Scientist: The target is the ryanodine receptor Ryr from Planctomycetaceae, possibly a single domain of it: MKTYTPDPIDTSHIKLPTETLDLLEQLAANNHDVWARQRIQDGWTYGPKRDDDKKANPCLVPYNDLPESEKEYDRNTANEVLKAIVALGYRIEK

The starting antibody Fv, numbered sequentially along its heavy (H:) and light (L:) chains, is: VH: QVQLVQSGAEVKKPGASVKVSCKASGYTFTFFKINWMRQAPGQGLEWMGWIDAKDGETKYADKFQGRVTFTLDTSISTAYMELSRLRSDDTAVYYCARQTRNYGILLFWGQGTLVTVSS VL: DVVMTQSPLSLPVTLGQPASISCRSSQSLVKEIAWTLLHWYLQKPGQSPQLLIYKVSDQSSGVPDRFSGSGSGTDFTLKISRVEAEDVGVYYCMQRTHDPLTFGQGTKLEIK

The two are predicted to dock like this:
């Protein structure tokens, strides 16, 4: 029996410029919309509680209507993607 | 690269109005709120309100409600603050600042505009 | 409105010594898990304010490591481990947890 142990790219040495906070928010909102569009295409709808049998999910709302705790998950993911790009030897330029 | 450049200093008499401009560059103007602050000589920072460049929605601090108006010209990426019925205690440096979309941070500030109100 | 009270308002410090600035809010600044929107700004003489610390303890890029922020609830602190001449100016805390945003009165740091 295998136990899954996540091993993400080490980004602990990467510090992004503070102005990337705006890019981060845009990417977090986009990640949410990509996810929500796939869910809707698969027949999911809004419901106040997650219900996999009825395909209902409370996060099927616009990004700006999400609780801040839910937005923070999308932000953390986007932040690690940005940092991983730099850790892998790429540059991010506007 | 993000810059906010404000109009020059103004000298006004009591009862007049002043309009300060804040020209933005280096970002998509309509995605962010512009906040306005002022600072009287030797005093601290005072928030006056914000305007959302997306749709022109405004919020004014209660102290300034009825005397201040924020407007936009999105074709030149410029925000304006107009303060009417000026009094001598409106003498201050006026700042615009762009708010980040998250966490409410005032990260980029204009250079400030001194408005002097004297008889 | 949330009142932000800074202490001290005047802070003379000898070069190389530590400095500590307190900021207290009239209401808790905790709104959701992992969220306290308390930010610190420095206004150097003749300049616009600049961000030092956001979300209590996160350093803005380019800010020296000698600056740190801490606190929770209603009590917050900015520390400078070793004051340098370039640190002269007025320090403001600002909260965005509650509408409207509000600033502290400012703490003027001077080299004595």
């Amino acid at each position: 029996m295998k136990t899954y142990t996540p091993d993400p790219i080490d980004t602990s040495h990467i510090k992004l410029p503070t102005e990337t906070l705006d890019l981060l928010e845009q990417l977090a909102a986009n990640n949410h919309d990509v996810w929500a569009r796939q869910r809707i295409q698969d027949g999911w709808t809004y419901g106040p509680k997650r219900d996999d049998d009825k395909k209902a999910n409370p996060c099927l709302v616009p990004y700006n209507d999400l609780p801040e705790s839910e937005k923070e998950y999308d932000r953390n993911t986007a932040n690690e993607v940005l940092k991983a790009i730099v850790a892998l030897g790429y540059r991010i330029e506007k | 690269q993000v810059q906010l450049v404000q109009s020059g200093a103004e000298v006004k008499k009591p009862g007049a109005s002043v309009k300060v401009s804040c020209k933005a560059s280096g970002y998509t103007f309509t995605f962010f709120k512009i906040n306005w602050m002022r600072q009287a000589p030797g005093q601290g920072l005072e928030w006056m309100g914000w305007i959302d460049a997306k749709d022109g929605e405004t919020k004014y601090a209660d102290k300034f409600q009825g005397r201040v108006t924020f407007t936009l010209d999105t074709s030149i990426s410029t925000a304006y603050m107009e303060l009417s019925r000026l009094r001598s205690d409106d003498t201050a440096v006026y700042y615009c600042a762009r708010q980040t979309r998250n966490y409410g941070i005032l990260l980029f500030w204009g250079q400030g505009t001194l408005v002097t109100v004297s008889s | 409105d949330v009142v932000m009270t800074q202490s001290p308002l005047s802070l003379p410090v000898t070069l190389g010594q530590p400095a500590s600035i307190s900021c207290r809010s009239s209401q808790s600044l905790v709104k959701e898990i992992a969220w306290t929107l308390l930010h610190w700004y420095l206004q150097k003489p003749g300049q616009s304010p600049q961000l030092l610390i956001y979300k209590v303890s996160d350093q803005s890029s380019g800010v020296p490591d000698r600056f740190s922020g801490s606190g929770s609830g209603t009590d917050f602190t900015l520390k400078i481990s070793r004051v340098e001449a370039e640190d002269v100016g007025v320090y403001y805390c600002m909260q965005r947890t509650h509408d409207p945003l509000t600033f502290g009165q400012g703490t003027k740091l001077e080299i004595k």

Colleague: Every structure and binding outcome here comes from prediction, not measurement.

Scientist: Would the binder bind better or worse after H:R98N?

Colleague: Far worse, by prediction. H:Arg98 in CDR-H3 forms a salt bridge with Asp22 on a target helix. Asparagine is shorter and neutral, and the variant has no reliable bound structure, probably because that charge pair is lost.

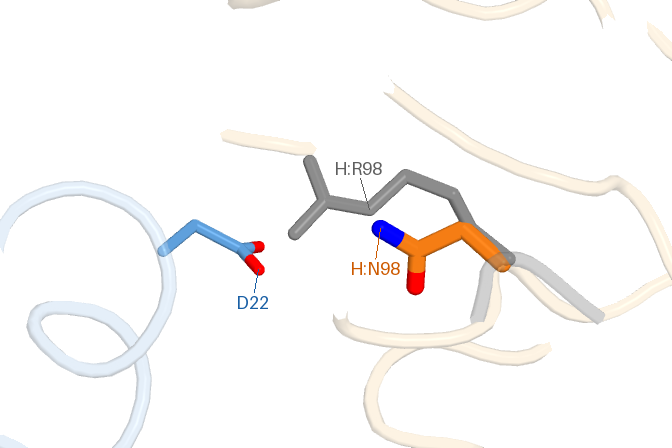
H:R98N beside target Asp22, with the old side chain gray, the new one orange and the target blue. Only one of the repeated predictions is pictured each time, with dashes for its possible hydrogen bonds; a bond that most other predictions lack is treated as absent in the text.

Scientist: Would H:F31G be preferred over the starting template?

Colleague: Yes, it is predicted to bind better and becomes the template. H:Phe31 in CDR-H1 only grazes target Gln26, and glycine makes no lasting contact. However, H:Arg101 now rests against target Asp22 and Gln26, so removing the ring may give CDR-H3 room to settle.

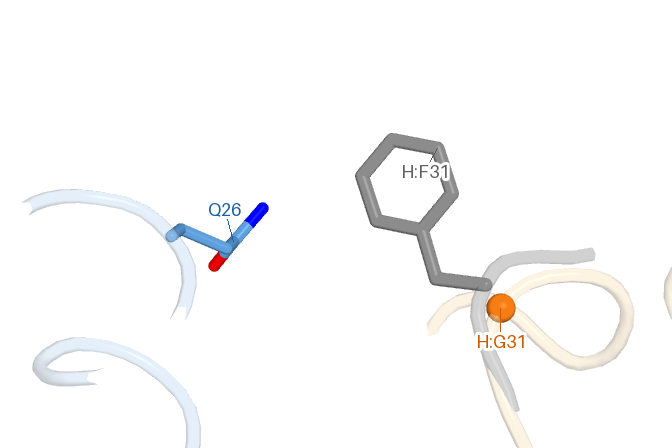
H:F31G beside target Gln26.

Scientist: What happens to binding when the binder carries H:R98E?

Colleague: It is expected to deteriorate sharply. Glutamate replaces the positive partner of target Asp22 with a like charge, and no convincing complex emerges. Repulsion may contribute, but neutral asparagine also fares badly, which points to the missing arginine.

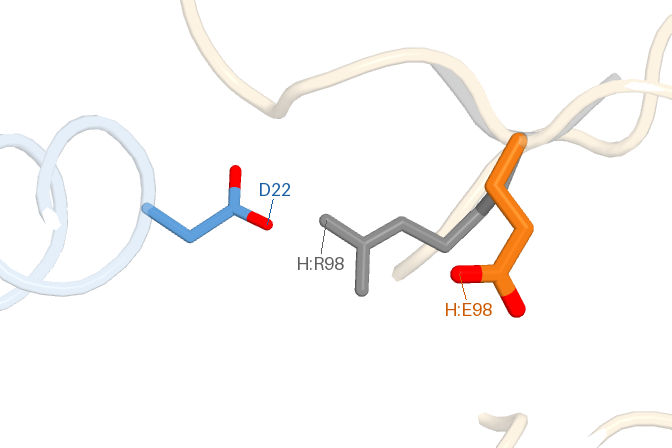
H:R98E beside target Asp22.

Scientist: Is binding better or worse after L:W35H?

Colleague: Neither, it is predicted to be similar. L:Trp35 in CDR-L1 lies against target Glu68. Histidine keeps that contact and adds a hydrogen bond to it, while L:Ala34 meets target Glu72. These gains may merely offset the smaller ring, and the template keeps tryptophan.

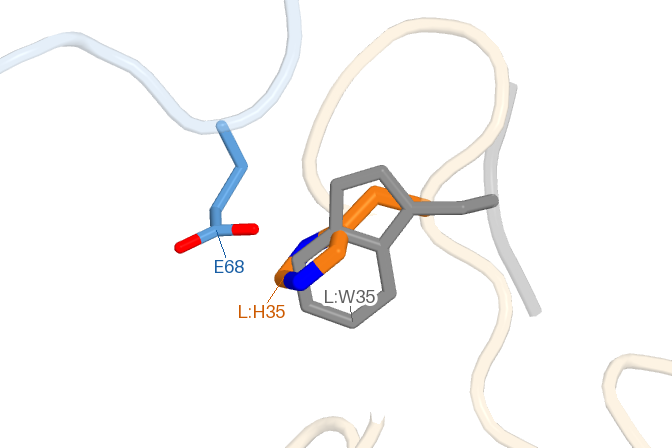
L:W35H beside target Glu68.

Scientist: Would H:F32Y be preferred over the template?

Colleague: No, neither has a predicted advantage. Both rings at this CDR-H1 position sit against target Asp22, and the added hydroxyl finds no hydrogen-bond partner on the target.

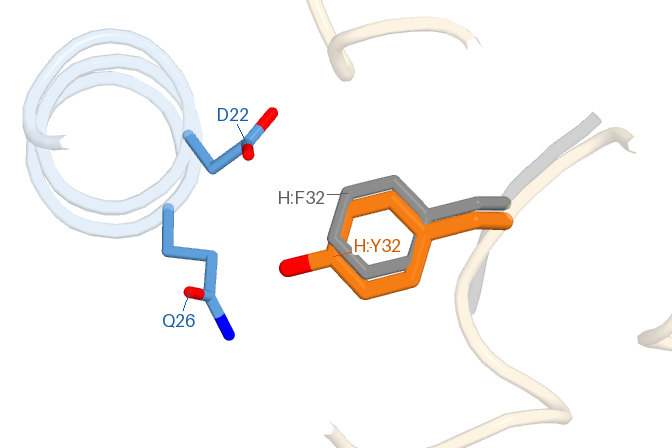
H:F32Y with target Asp22 and Gln26.

Scientist: What happens with L:Q59I?

Colleague: Predicted binding stays level. L:Gln59 in CDR-L2 hydrogen-bonds to Lys15 in a target loop, whereas isoleucine has no persistent contact. That bond seems to be worth little, perhaps because water can replace it.

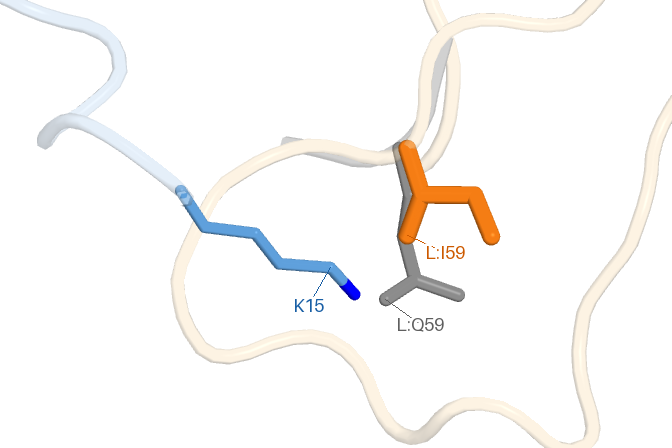
L:Q59I beside target Lys15.

Scientist: Would it bind better or worse after H:F32L + H:N102L?

Colleague: Worse, in the prediction. H:Leu32 only brushes target Asp22, where the ring sits snugly. In CDR-H3, H:Asn102 hydrogen-bonds to the target's Leu21 backbone and to Glu25. Leucine touches both, plus target Leu24 and Arg75, but cannot make those bonds. H:Tyr103 also loses its hold on target Glu72 and Arg75. The lost polar contacts may matter, though this round cannot separate the two mutations.

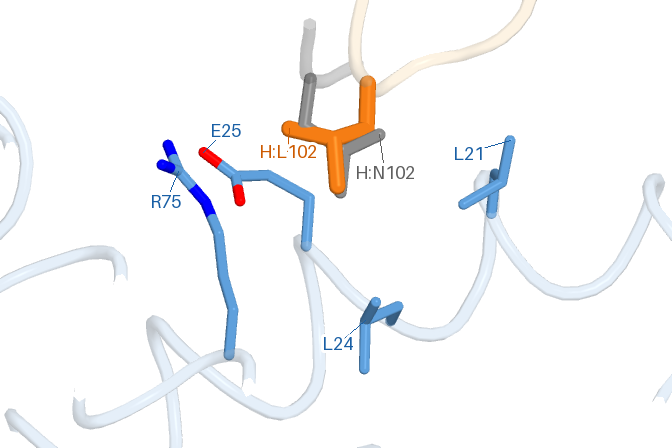
H:N102L among target Leu21, Leu24, Glu25 and Arg75.

Scientist: Would H:F32R + H:Y103L be preferred?

Colleague: No, the template is predicted to bind far better. There, H:Phe32 covers target Asp22, while H:Tyr103 lies against target Leu21, Glu72 and Arg75 and hydrogen-bonds to Glu72. The variant cannot be placed with confidence. Leucine lacks tyrosine's ring and hydroxyl, but either mutation could be responsible.

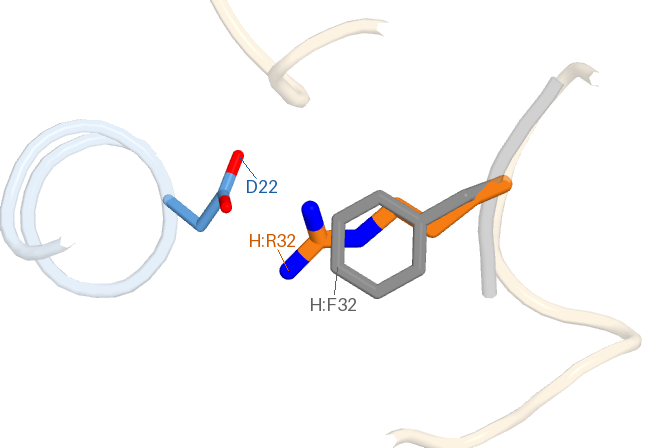
H:F32R near target Asp22, with the variant laid onto the earlier design's pose.

Scientist: What happens when the binder carries H:L107I?

Colleague: Computed binding deteriorates greatly. H:Leu107 in CDR-H3 fits against target Thr18 and Glu19, but isoleucine reaches only Thr18. H:Tyr103 also loses its packing with target Leu21 and Glu72, although L:Trp35 gains a hydrogen bond to target Glu68. Branching closer to the backbone may disturb how the loop sits.

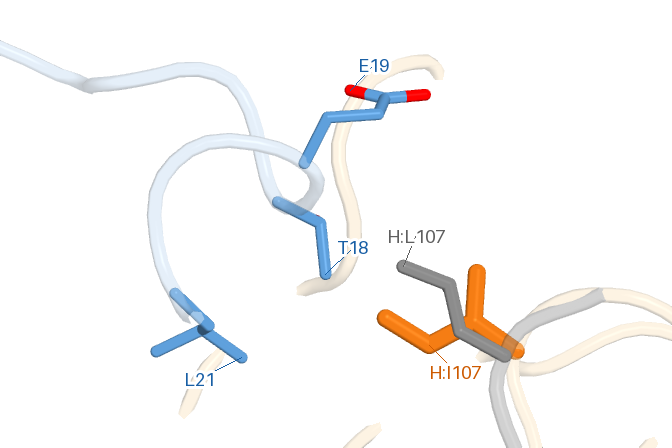
H:L107I with target Thr18, Glu19 and Leu21.

Scientist: Better or worse after H:L107I + L:S61D?

Colleague: Far worse, as modelled, with no dependable bound arrangement. In the template, L:Ser61 in CDR-L2 touches target Pro17 and hydrogen-bonds to both backbone and side chain of target Thr18. A larger, charged aspartate may fit poorly there, but H:L107I is so damaging alone that the cost of L:S61D is unknown.

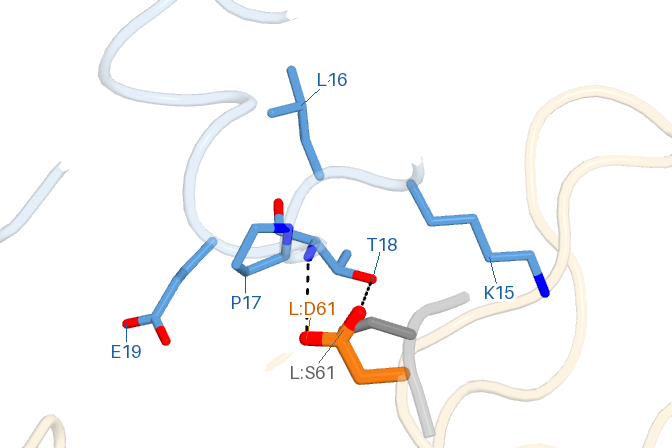
L:S61D along the target stretch from Lys15 to Glu19.

Scientist: Would L:Q59A be preferred over the template?

Colleague: No, they are expected to bind about equally. The glutamine side chain's hydrogen bond to target Lys15 goes, and alanine bonds to that residue through its backbone. Again the side chain looks dispensable.

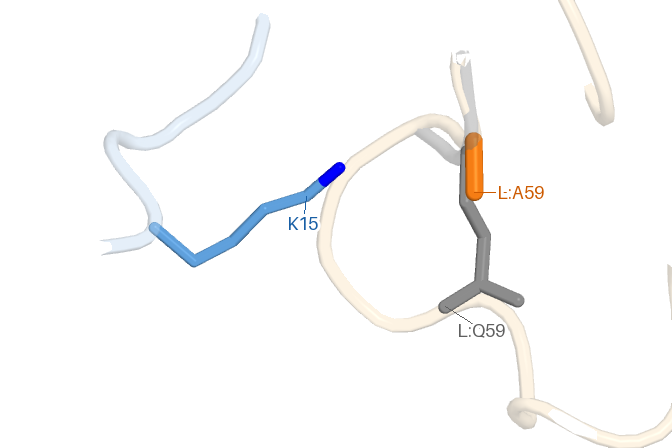
L:Q59A beside target Lys15.

Scientist: What happens with H:R101L?

Colleague: Predicted binding improves, and this becomes the template. At this CDR-H3 position, both residues make a backbone hydrogen bond to target Asp22 and lie across Asp22, Glu25 and Gln26, so the contacts don't explain the gain. Possibly leucine covers the nonpolar parts of those side chains while giving up less flexibility.

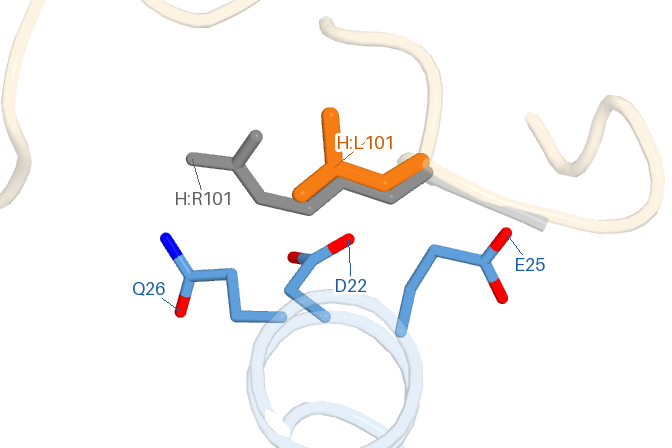
H:R101L with target Asp22, Glu25 and Gln26.

Scientist: Would it bind better or worse after L:Y54L + L:S60F?

Colleague: Much worse, by prediction, and no trustworthy pose appears. In the template, framework residue L:Tyr54 leans on target Leu21, while L:Ser60 in CDR-L2 hydrogen-bonds to target Thr18 and, through its backbone, Lys15. Losing the tyrosine ring or crowding the serine's site could each explain it.

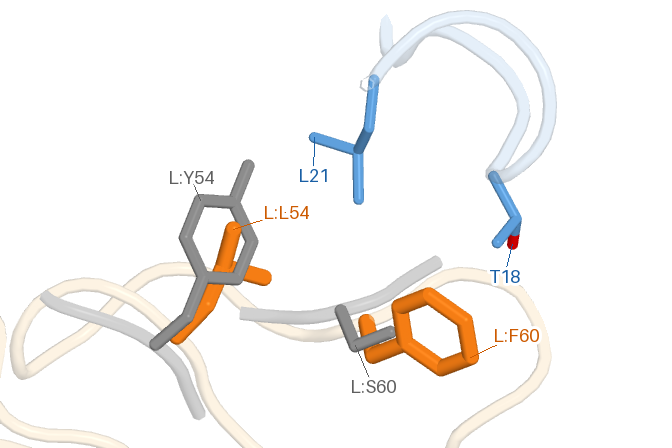
L:Y54L + L:S60F with target Thr18 and Leu21.

Scientist: Would L:I33G + L:W35H be preferred?

Colleague: Yes, it is computed to bind better, and both mutations enter the template. In CDR-L1, L:Ile33 rests on target Ser69, whereas glycine forms a backbone-to-backbone hydrogen bond with it. L:Trp35 touches target Glu68 and Glu72, while histidine concentrates on Glu72 and hydrogen-bonds to it. L:Ala34 picks up Glu68, and L:Lys55 loses its salt bridge to Glu72. Since L:W35H alone makes little difference on an earlier template, glycine's backbone freedom may be what helps, by itself or together with histidine.

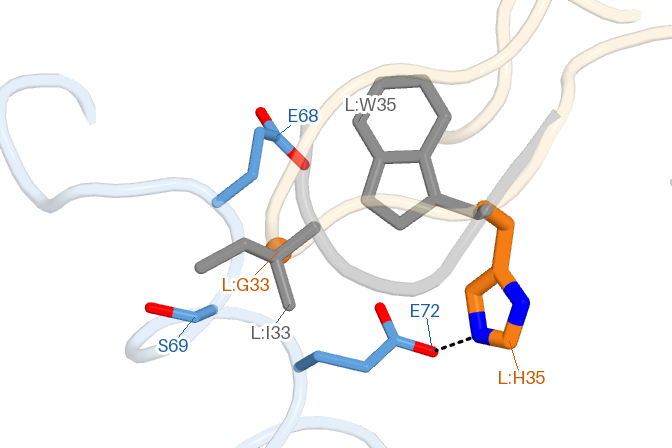
L:I33G + L:W35H with target Glu68, Ser69 and Glu72.

Scientist: What happens when the binder carries H:L101T?

Colleague: Binding is expected to deteriorate. Threonine keeps the backbone bond to target Asp22 and adds one from its side chain, but packs only against target Glu25, giving up Asp22 and Gln26. Covering this patch seems to be worth more than the extra hydrogen bond.

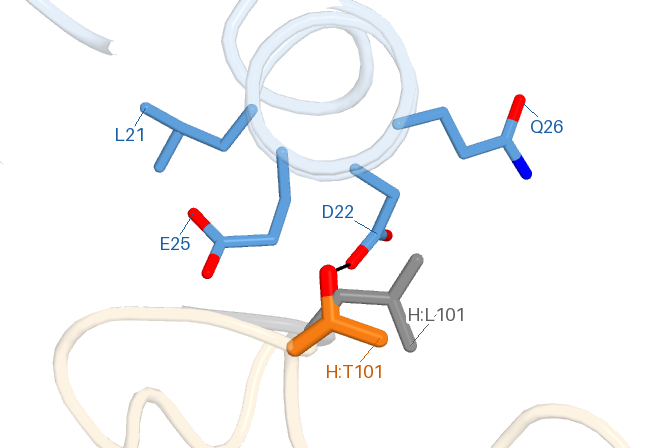
H:L101T with target Leu21, Asp22, Glu25 and Gln26.

Scientist: Better or worse after H:L101K?

Colleague: Worse, the prediction suggests. Lysine retains leucine's contacts with target Asp22, Glu25 and Gln26, so they offer no explanation. Like arginine, it may pay for its flexibility and for shedding water from its charge, despite the acids nearby.

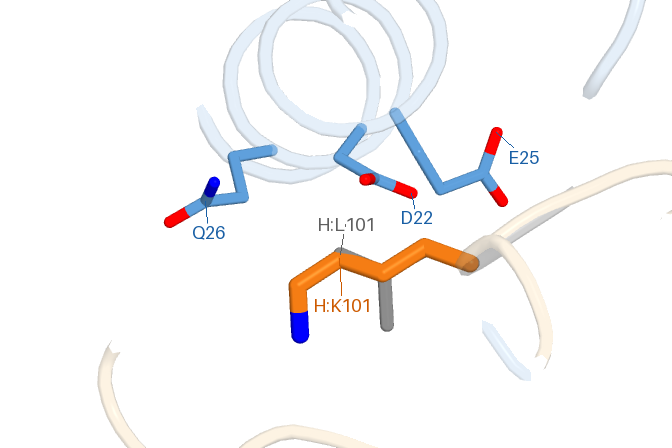
H:L101K with target Asp22, Glu25 and Gln26.

Scientist: Would H:L101R + L:G33N be preferred?

Colleague: No, the template is predicted to bind far better. Arginine keeps leucine's contacts, but L:Asn33 merely touches target Ser69, without glycine's backbone bond, and H:Asn102 loses its packing against target Leu21. Arginine already ranks below leucine, and asparagine may add to the cost, though it is not tested alone.

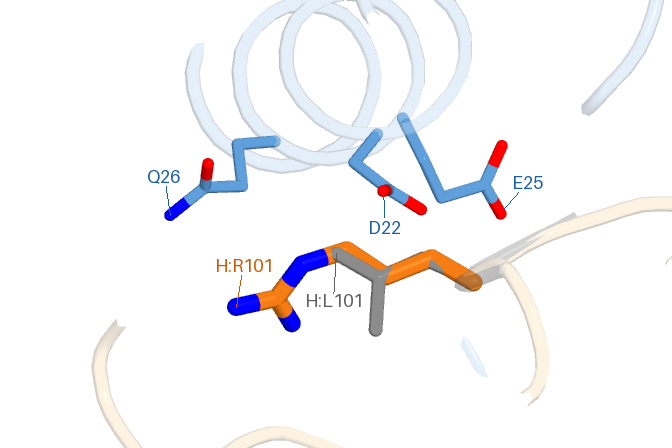
H:L101R with target Asp22, Glu25 and Gln26.

Scientist: What happens with H:L101K + L:Q59R?

Colleague: Modelled binding deteriorates. Lysine again matches leucine's contacts, and L:Arg59 bonds to target Lys15 through its backbone, replacing glutamine's side-chain bond. The result resembles H:L101K alone, so that mutation probably accounts for it.

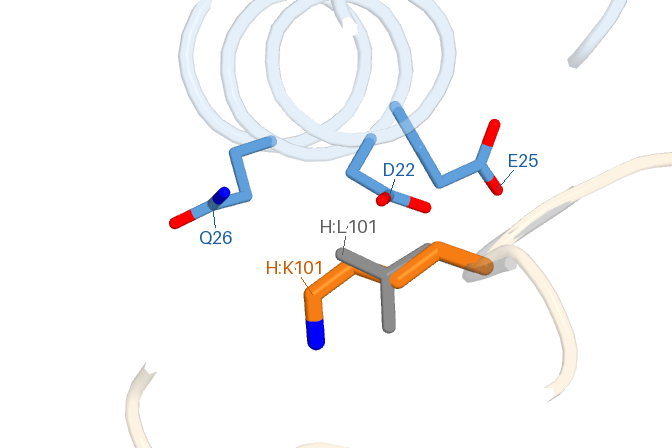
H:L101K beside target Asp22, Glu25 and Gln26.

Scientist: Which design ranks highest overall?

Colleague: The one carrying H:F31G + H:R101L + L:I33G + L:W35H. It is predicted to bind far better than the start, with moderate confidence in its interface. Its sequence is: VH: QVQLVQSGAEVKKPGASVKVSCKASGYTFTGFKINWMRQAPGQGLEWMGWIDAKDGETKYADKFQGRVTFTLDTSISTAYMELSRLRSDDTAVYYCARQTLNYGILLFWGQGTLVTVSS VL: DVVMTQSPLSLPVTLGQPASISCRSSQSLVKEGAHTLLHWYLQKPGQSPQLLIYKVSDQSSGVPDRFSGSGSGTDFTLKISRVEAEDVGVYYCMQRTHDPLTFGQGTKLEIK

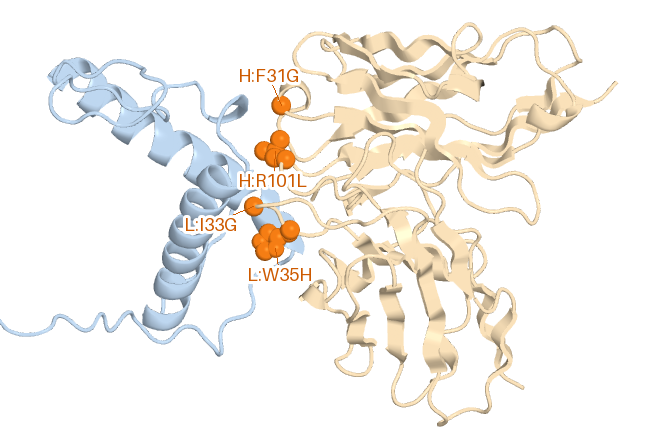
The whole final complex, with the target pale blue, the binder pale orange and side chains that differ from the start as orange spheres.

Scientist: So what does this target want from a binder?

Colleague: The predictions favor a CDR-H3 fitted closely to the target's helices, with H:Arg98 pairing with target Asp22 and H:Leu107 against target Thr18 and Glu19. At H:101, leucine outranks arginine, lysine and threonine. Polar H:Asn102 and aromatic H:Tyr103 look worth keeping, as do the ring of L:Tyr54 and the small hydroxyl side chains of L:Ser60 and L:Ser61, although that evidence comes only from paired mutations.

Around this core, they favor glycine at H:31, and L:Gly33 with L:His35 beside target Ser69 and Glu72. H:32 accepts phenylalanine or tyrosine, and L:59 tolerates varied side chains. They argue against replacing H:Arg98, putting isoleucine at H:107, or assuming that every acidic patch on this target calls for a positive charge.